Researcher: What surface does this minibinder cover on its target, a YigZ family protein from Bifidobacteriaceae?

Target: MRTITNPASNPAHYSYIEKKSEFIGDACHIDSLDEAVEFVEQIRAQHPKARHVCFAAVMGASQAQFNERMSDDGEPSGTAGKPILNVLRQSETTDTVIAVTRYFGGILLGAGGLVRAYSTAAAEALRVANLGNVIPAREFMCTVDYAQHSLIQRLIAQHSGRVHHEDFSDKVVVKFVIPTDRVLSMEQMVQQTFNASVQLIAGAESSLMEKE

Starting binder: DDDDEEDDKEEARLFNEEIYNLFVLLVKWSFKHGKIELFLKVMRAPFKEFKKLLKKYYEKEIKPELQQ

The predicted pose of the binder on its target:
């Protein structure tokens, strides 16, 4: 599977005009579907006069386990979100959101014209993006005390995992991903290292970007 | 201008499931073979040419590959 490495703060960006409407594509890497929604709201804030900020997002390292979200944001049903999603799916691009902002130019596009315009904006945004690769991974959560925290961080790194959230209180809640082919080893090592005092709670299937 | 309006009206009437399915196949084929510039040129063509190009690439490139 492929992904893009563009962060939300510097998305892949492309703009063009079709039948006097402007279509502006913005694409970035996401670590969750909530991040996709946050990105779309960031784009909407940059375009307060635009009537439509449509989007699609795909998460996951395999087609069987894809999590998707999309929106037509006031365009006719199926003319914006689905075309954008199709570009992501058919290009085998995951862990990615594409937002397409439209300024209406006074000429109506039919459903086919909208499908083509939104697909074009999405494909152009991907064309100018920085590419990366993703592998299958599994979400985990655990709660550790402060004495255990450095050890769990080290075990995650040794298994090529990535921490994506920590919540510090009287204990530390750690949310992370482990490559699927390293999960059994990680589970065994945590049980051994902490004398079964730390319990890993497995979450959804996910993905992890490979270091180039 | 008048040609552009006539083309838009024809597309609104004739963009159907067959055309959409060929379009989806072209997207997949284009990304698989690194032919994104070609895909974008097809997408920007007037509808009559767009429809002709979809059928052309399906018959010449995509269909033979799917039958392997």
């Amino acid at each position: 599977m492929r992904t893009i490495t563009n962060p939300a703060s510097n998305p892949a960006h492309y703009s063009y005009i079709e039948k006097k409407s402007e279509f502006i594509g913005d694409a970035c890497h996401i670590d969750s579907l909530d991040e996709a929604v946050e990105f779309v709201e960031q784009i909407r804030a940059q375009h307060p006069k635009a009537r439509h900020v449509c989007f699609a997002a795909v998460m996951g390292a395999s087609q069987a386990q894809f999590n998707e979200r999309m929106s037509d944001d006031g365009e006719p049903s199926g003319t914006a979100g689905k075309p954008i999603l199709n570009v992501l799916r058919q290009s085998e691009t995951t862990d990615t959101v594409i937002a397409v902002t439209r300024y209406f130019g006074g000429i109506l596009l039919g459903a086919g014209g909208l499908v083509r315009a939104y697909s074009t904006a999405a494909a152009e945004a991907l064309r100018v993006a920085n590419l990366g690769n993703v592998i299958p991974a599994r979400e985990f959560m655990c709660t550790v005390d402060y004495a255990q925290h450095s050890l769990i961080q080290r075990l995650i790194a040794q298994h090529s995992g990535r921490v994506h959230h920590e919540d510090f209180s009287d204990k530390v809640v750690v949310k992370f991903v482990i490559p699927t082919d390293r999960v059994l080893s990680m589970e065994q090592m945590v049980q051994q290292t902490f004398n079964a005092s730390v319990q890993l709670i497995a979450g959804a299937e996910s993905s992890l970007m490979e270091k180039e | 201008d008048d040609d552009d309006e006539e083309d838009d009206k024809e597309e609104a009437r004739l963009f159907n499931e067959e055309i959409y399915n060929l379009f989806v196949l072209l997207v997949k084929w284009s990304f698989k073979h690194g032919k994104i510039e070609l895909f974008l040129k097809v997408m920007r063509a007037p509808f009559k040419e767009f429809k002709k190009l979809l059928k052309k690439y399906y018959e010449k490139e995509i269909k033979p590959e799917l039958q392997q």

Modeller: It covers mainly two helices and nearby loops, where small and nonpolar side chains lie among charged ones. All structures and binding changes here are computed, and none is confirmed by measurement. Each mutant is compared with the working design, the best so far.

Researcher: What happens with binder phenylalanine 15 to threonine and isoleucine 36 to threonine?

Modeller: Predicted affinity decreases sharply. The original residues rest against target Gly112 and Val115, and Arg127, respectively. The mutant has no reliable pose, and neither swap can be blamed alone.

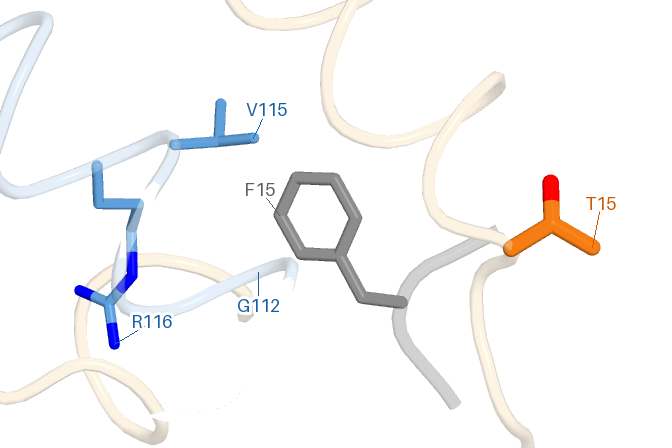
Phenylalanine 15 to threonine, overlaid on the earlier pose, with the old side chain gray, the new orange, and target Gly112, Val115 and Arg116 blue. Throughout, dashed lines are the polar contacts of just the one model drawn; the text goes by what most predictions agree on, which may be fewer bonds.

Researcher: And methionine 43 to tryptophan?

Modeller: It is predicted to be very harmful. Methionine lies against target Arg116 and hydrogen-bonds to it through the backbone. No dependable complex emerges with tryptophan, perhaps because its rigid rings cannot fit.

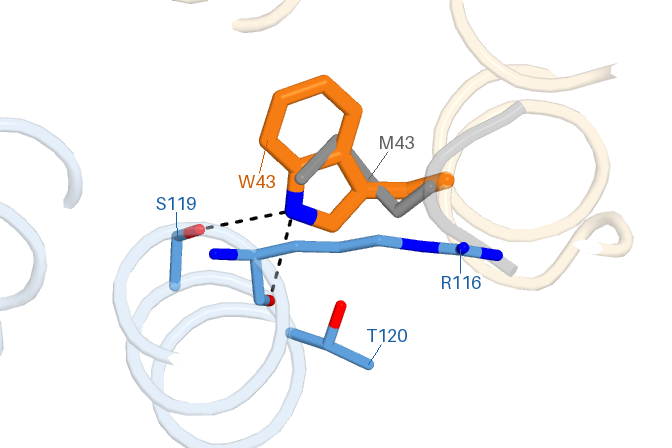
Methionine 43 to tryptophan, near target Arg116, Ser119 and Thr120.

Researcher: Phenylalanine 23 to tyrosine, with isoleucine 36 to glutamate?

Modeller: Predicted affinity is about unchanged. Tyrosine keeps contact with target Val115 and Ser119 and adds a hydrogen bond to the serine, while glutamate only grazes target Arg127. Gains and losses may cancel, and the pair is not kept.

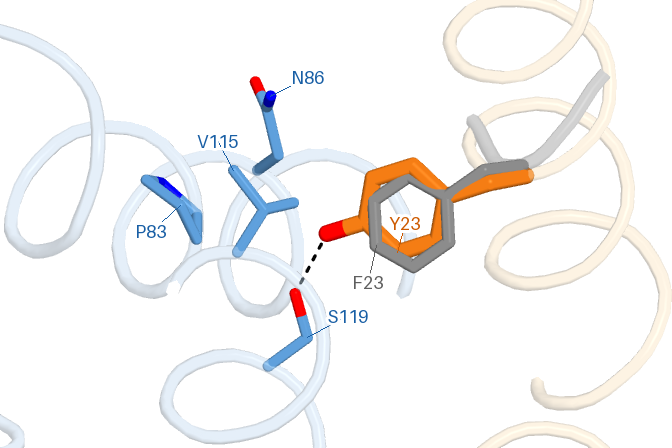
Phenylalanine 23 to tyrosine, beside target Val115 and Ser119.

Researcher: What about phenylalanine 50 to glutamine?

Modeller: That is expected to hurt badly. The ring lies against target Arg116, and without it the binder's placement is uncertain. Arginine's flat charged group plausibly favors an aromatic neighbor.

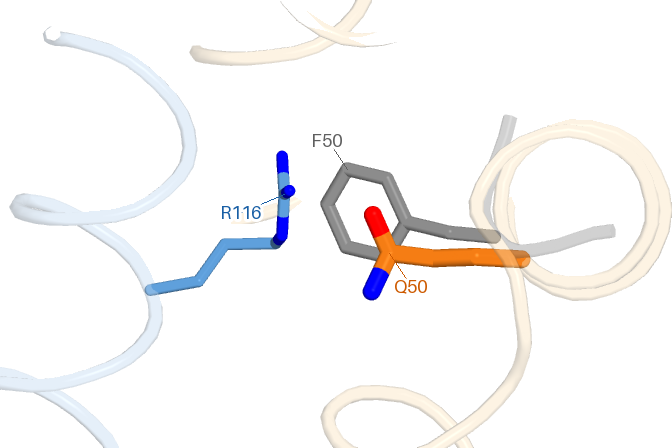
Phenylalanine 50 to glutamine, next to target Arg116.

Researcher: Phenylalanine 31 to valine, plus glutamate 37 to aspartate?

Modeller: Predicted affinity decreases steeply. Phenylalanine touches target Val87, Ser91 and Ala123, and glutamate forms a salt bridge with target Arg127. Either shorter replacement might fall out of reach, but there is no trustworthy pose to check.

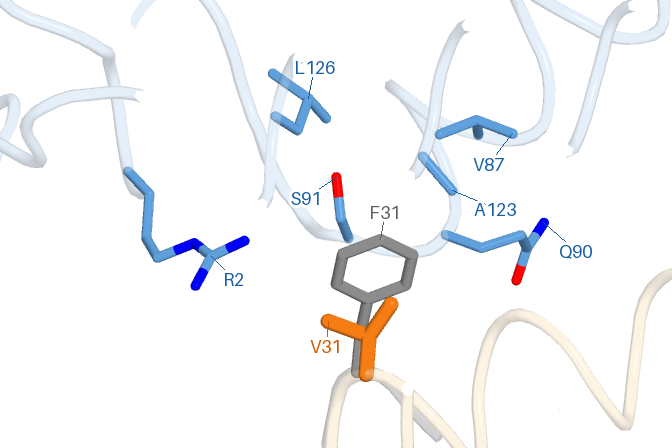
Phenylalanine 31 to valine, among target Val87, Ser91 and Ala123.

Researcher: How does alanine 12 to leucine fare?

Modeller: It is predicted to be harmful. Alanine only brushes target Gly110, whereas leucine settles against target Ala111. However, salt bridges from binder Asp8 and Glu11 to target Lys19 and Arg116 disappear, as does binder Tyr20's contact with target Val115. The added bulk may displace the binder.

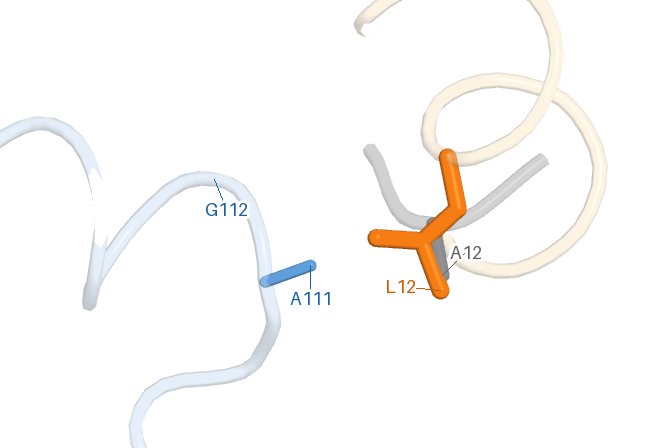
Alanine 12 to leucine, near target Ala111 and Gly112, with the old binder overlaid on the new pose.

Researcher: Methionine 43 to histidine?

Modeller: This swap is expected to hurt greatly. No convincing arrangement replaces methionine's contact with target Arg116. Histidine is much smaller than tryptophan, so shape or polarity may matter alongside size.

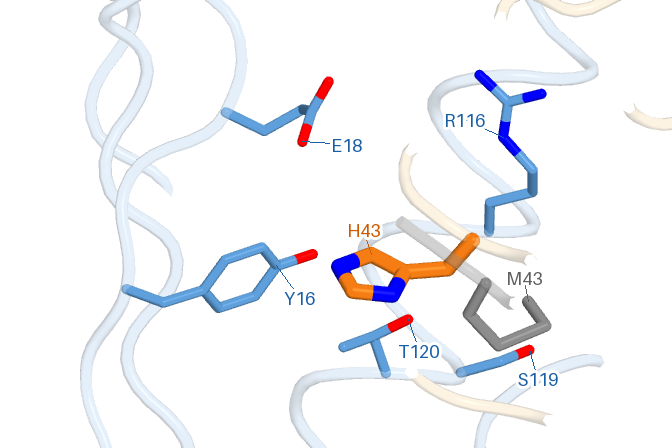
Methionine 43 to histidine, with target Tyr16, Arg116, Ser119 and Thr120.

Researcher: Phenylalanine 31 to serine, together with phenylalanine 47 to tryptophan?

Modeller: The pair is predicted to be very harmful. Serine removes the ring touching target Val87 and Ala123, while tryptophan enlarges a residue that only skims target Arg116. The pose is unresolved, and their effects cannot be separated.

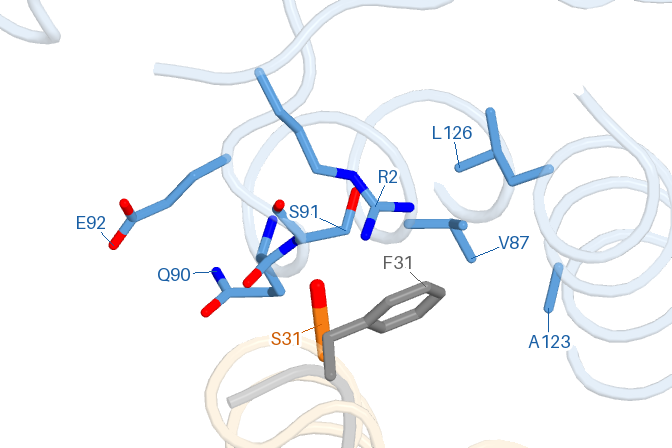
Phenylalanine 31 to serine, overlaid on the earlier pose, near target Val87, Ser91 and Ala123.

Researcher: And methionine 43 to leucine?

Modeller: It is predicted to be harmless, but offers no clear gain and is not kept. Leucine preserves both interactions with target Arg116 and also reaches Ser119 and Thr120, though binder Val24 loses target Asn86. A similarly sized aliphatic chain seems to suit this spot.

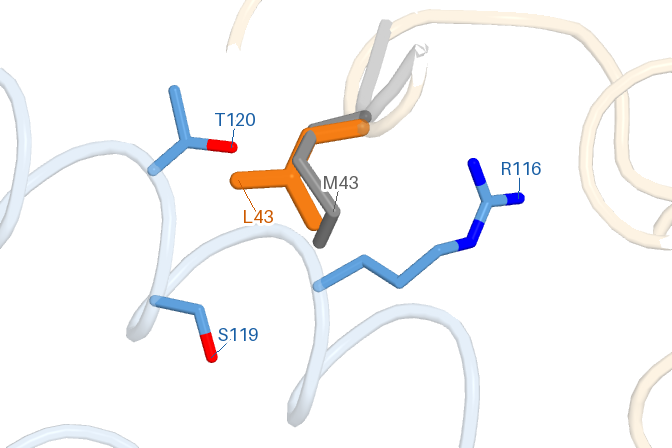
Methionine 43 to leucine, beside target Arg116, Ser119 and Thr120.

Researcher: What does phenylalanine 50 to aspartate do?

Modeller: Predicted affinity decreases greatly. Aspartate could in principle pair with target Arg116, yet no credible pose results. As with glutamine, losing the ring's broad surface is a likely cause.

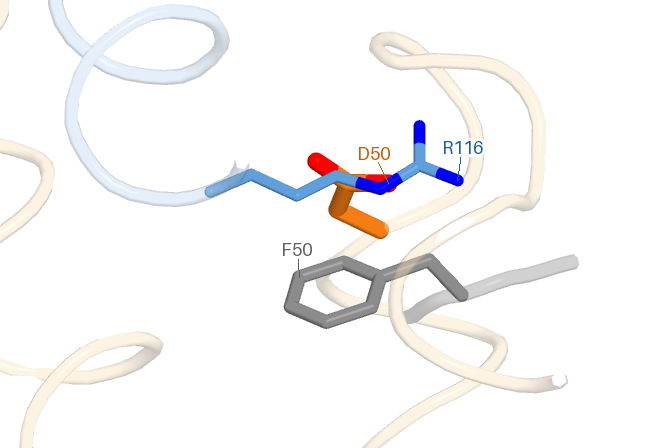
Phenylalanine 50 to aspartate, near target Arg116.

Researcher: Aspartate 8 to tyrosine, with methionine 43 to tyrosine?

Modeller: Together they are expected to hurt severely. They remove the charge that pairs with target Lys19 and put a ring beside target Arg116, leaving the placement doubtful. That fits the other rings at binder position 43, though either swap could be responsible.

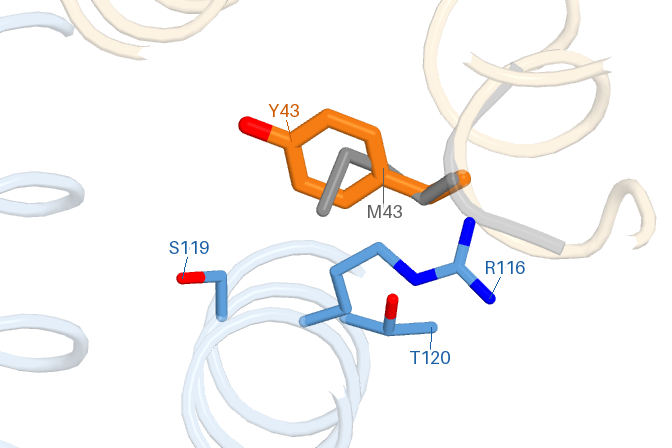
Methionine 43 to tyrosine, alongside target Arg116, Ser119 and Thr120.

Researcher: Tyrosine 20 to tryptophan?

Modeller: Predicted affinity increases. Tryptophan retains tyrosine's contact with target Val115 and extends to Lys82 and Asn86. Spanning both target helices apparently outweighs the contacts lost by binder Phe23 and Val24. This becomes the working design.

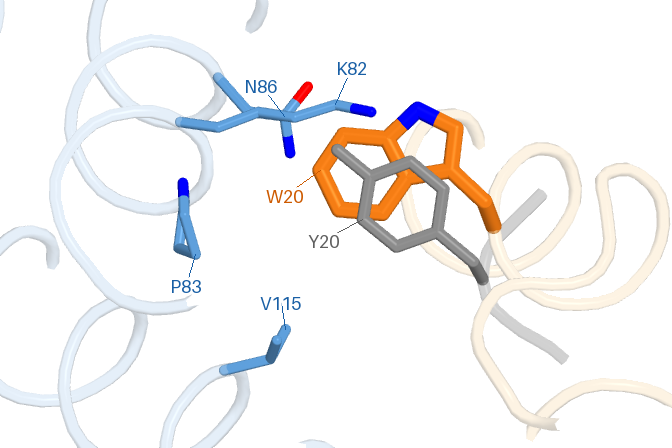
Tyrosine 20 to tryptophan, among target Lys82, Pro83, Asn86 and Val115.

Researcher: How about valine 27 to leucine?

Modeller: That is predicted to be helpful. Valine meets target Gln90, while the longer leucine also reaches Asn86 and Val87, probably filling space along that helix. It joins the working design.

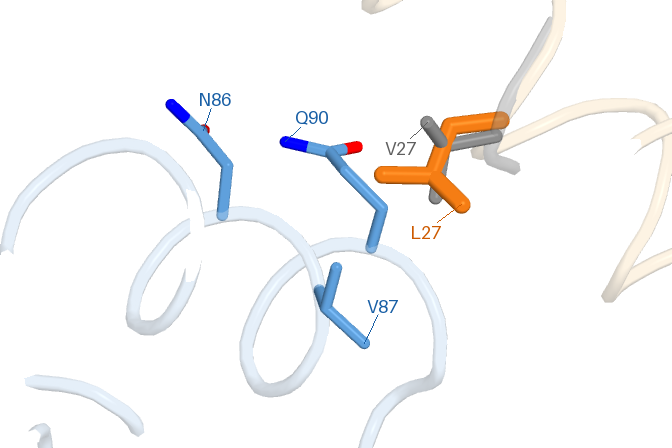
Valine 27 to leucine, beside target Asn86, Val87 and Gln90.

Researcher: Leucine 14 to glutamate, plus phenylalanine 23 to glutamine?

Modeller: The pair is expected to help, and both carry forward. Leucine has no steady target contact, and glutamate merely grazes target Gly112. Glutamine replaces ring packing with a hydrogen bond to target Ser119. Elsewhere, binder Glu11, Trp20 and Leu40 gain packing against target Gly113, Pro83 and Arg127, respectively, while binder Phe15 loses target Gly112. Neither swap earns the credit alone.

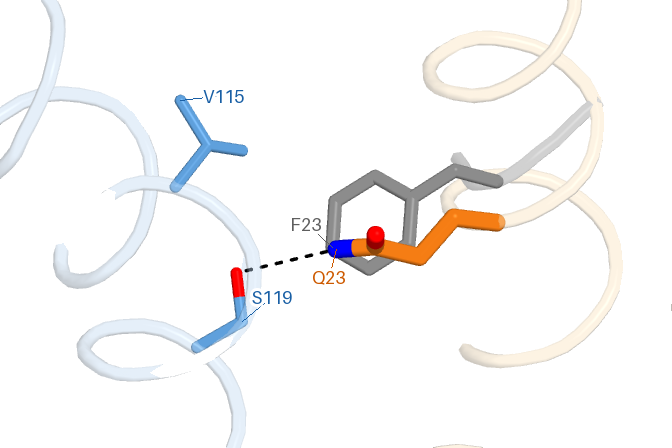
Phenylalanine 23 to glutamine, near target Val115 and Ser119.

Researcher: And leucine 40 to asparagine?

Modeller: Predicted affinity decreases, so leucine stays. Asparagine hydrogen-bonds to target Glu124 and touches Thr120, but gives up Ala123 and Arg127. Among other shifts, binder Gln23 loses its bond to target Ser119. The new polar contact seems insufficient compensation.

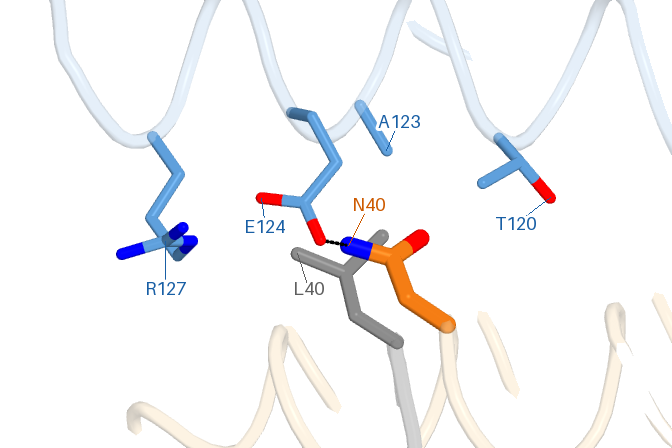
Leucine 40 to asparagine, with target Thr120, Ala123, Glu124 and Arg127.

Researcher: Which design is best overall?

Modeller: The one combining leucine 14 to glutamate, tyrosine 20 to tryptophan, phenylalanine 23 to glutamine and valine 27 to leucine. Predicted affinity increases greatly over the start, and the interface is confidently modelled.

Final binder: DDDDEEDDKEEAREFNEEIWNLQVLLLKWSFKHGKIELFLKVMRAPFKEFKKLLKKYYEKEIKPELQQ

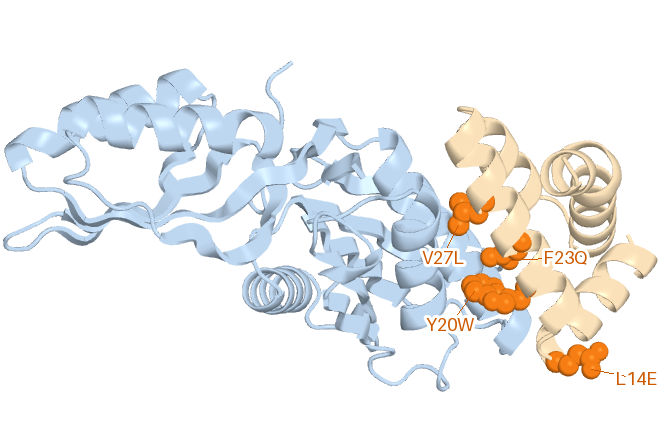
The whole final complex, with the target pale blue, the binder pale orange and the changed side chains as orange spheres.

Researcher: So what does this target want from a binder?

Modeller: The predictions favor generous nonpolar side chains around target Asn86, with tryptophan at binder position 20 and leucine at 27. Beside target Arg116, they favor phenylalanine at binder position 50 and methionine or leucine at 43. Binder Leu40 covers target Ala123, and Gln23, introduced alongside Glu14, offers target Ser119 a polar partner. Binder Asp8, Glu11, Glu37 and Arg44 complement the charges of target Lys19, Arg116, Arg127 and Glu124, respectively.

On the binder, the predictions disfavor rings at 43, polar replacements at 40 or 50, and added bulk at 12. They also support keeping Phe15 and Phe31, though that evidence comes only from paired swaps.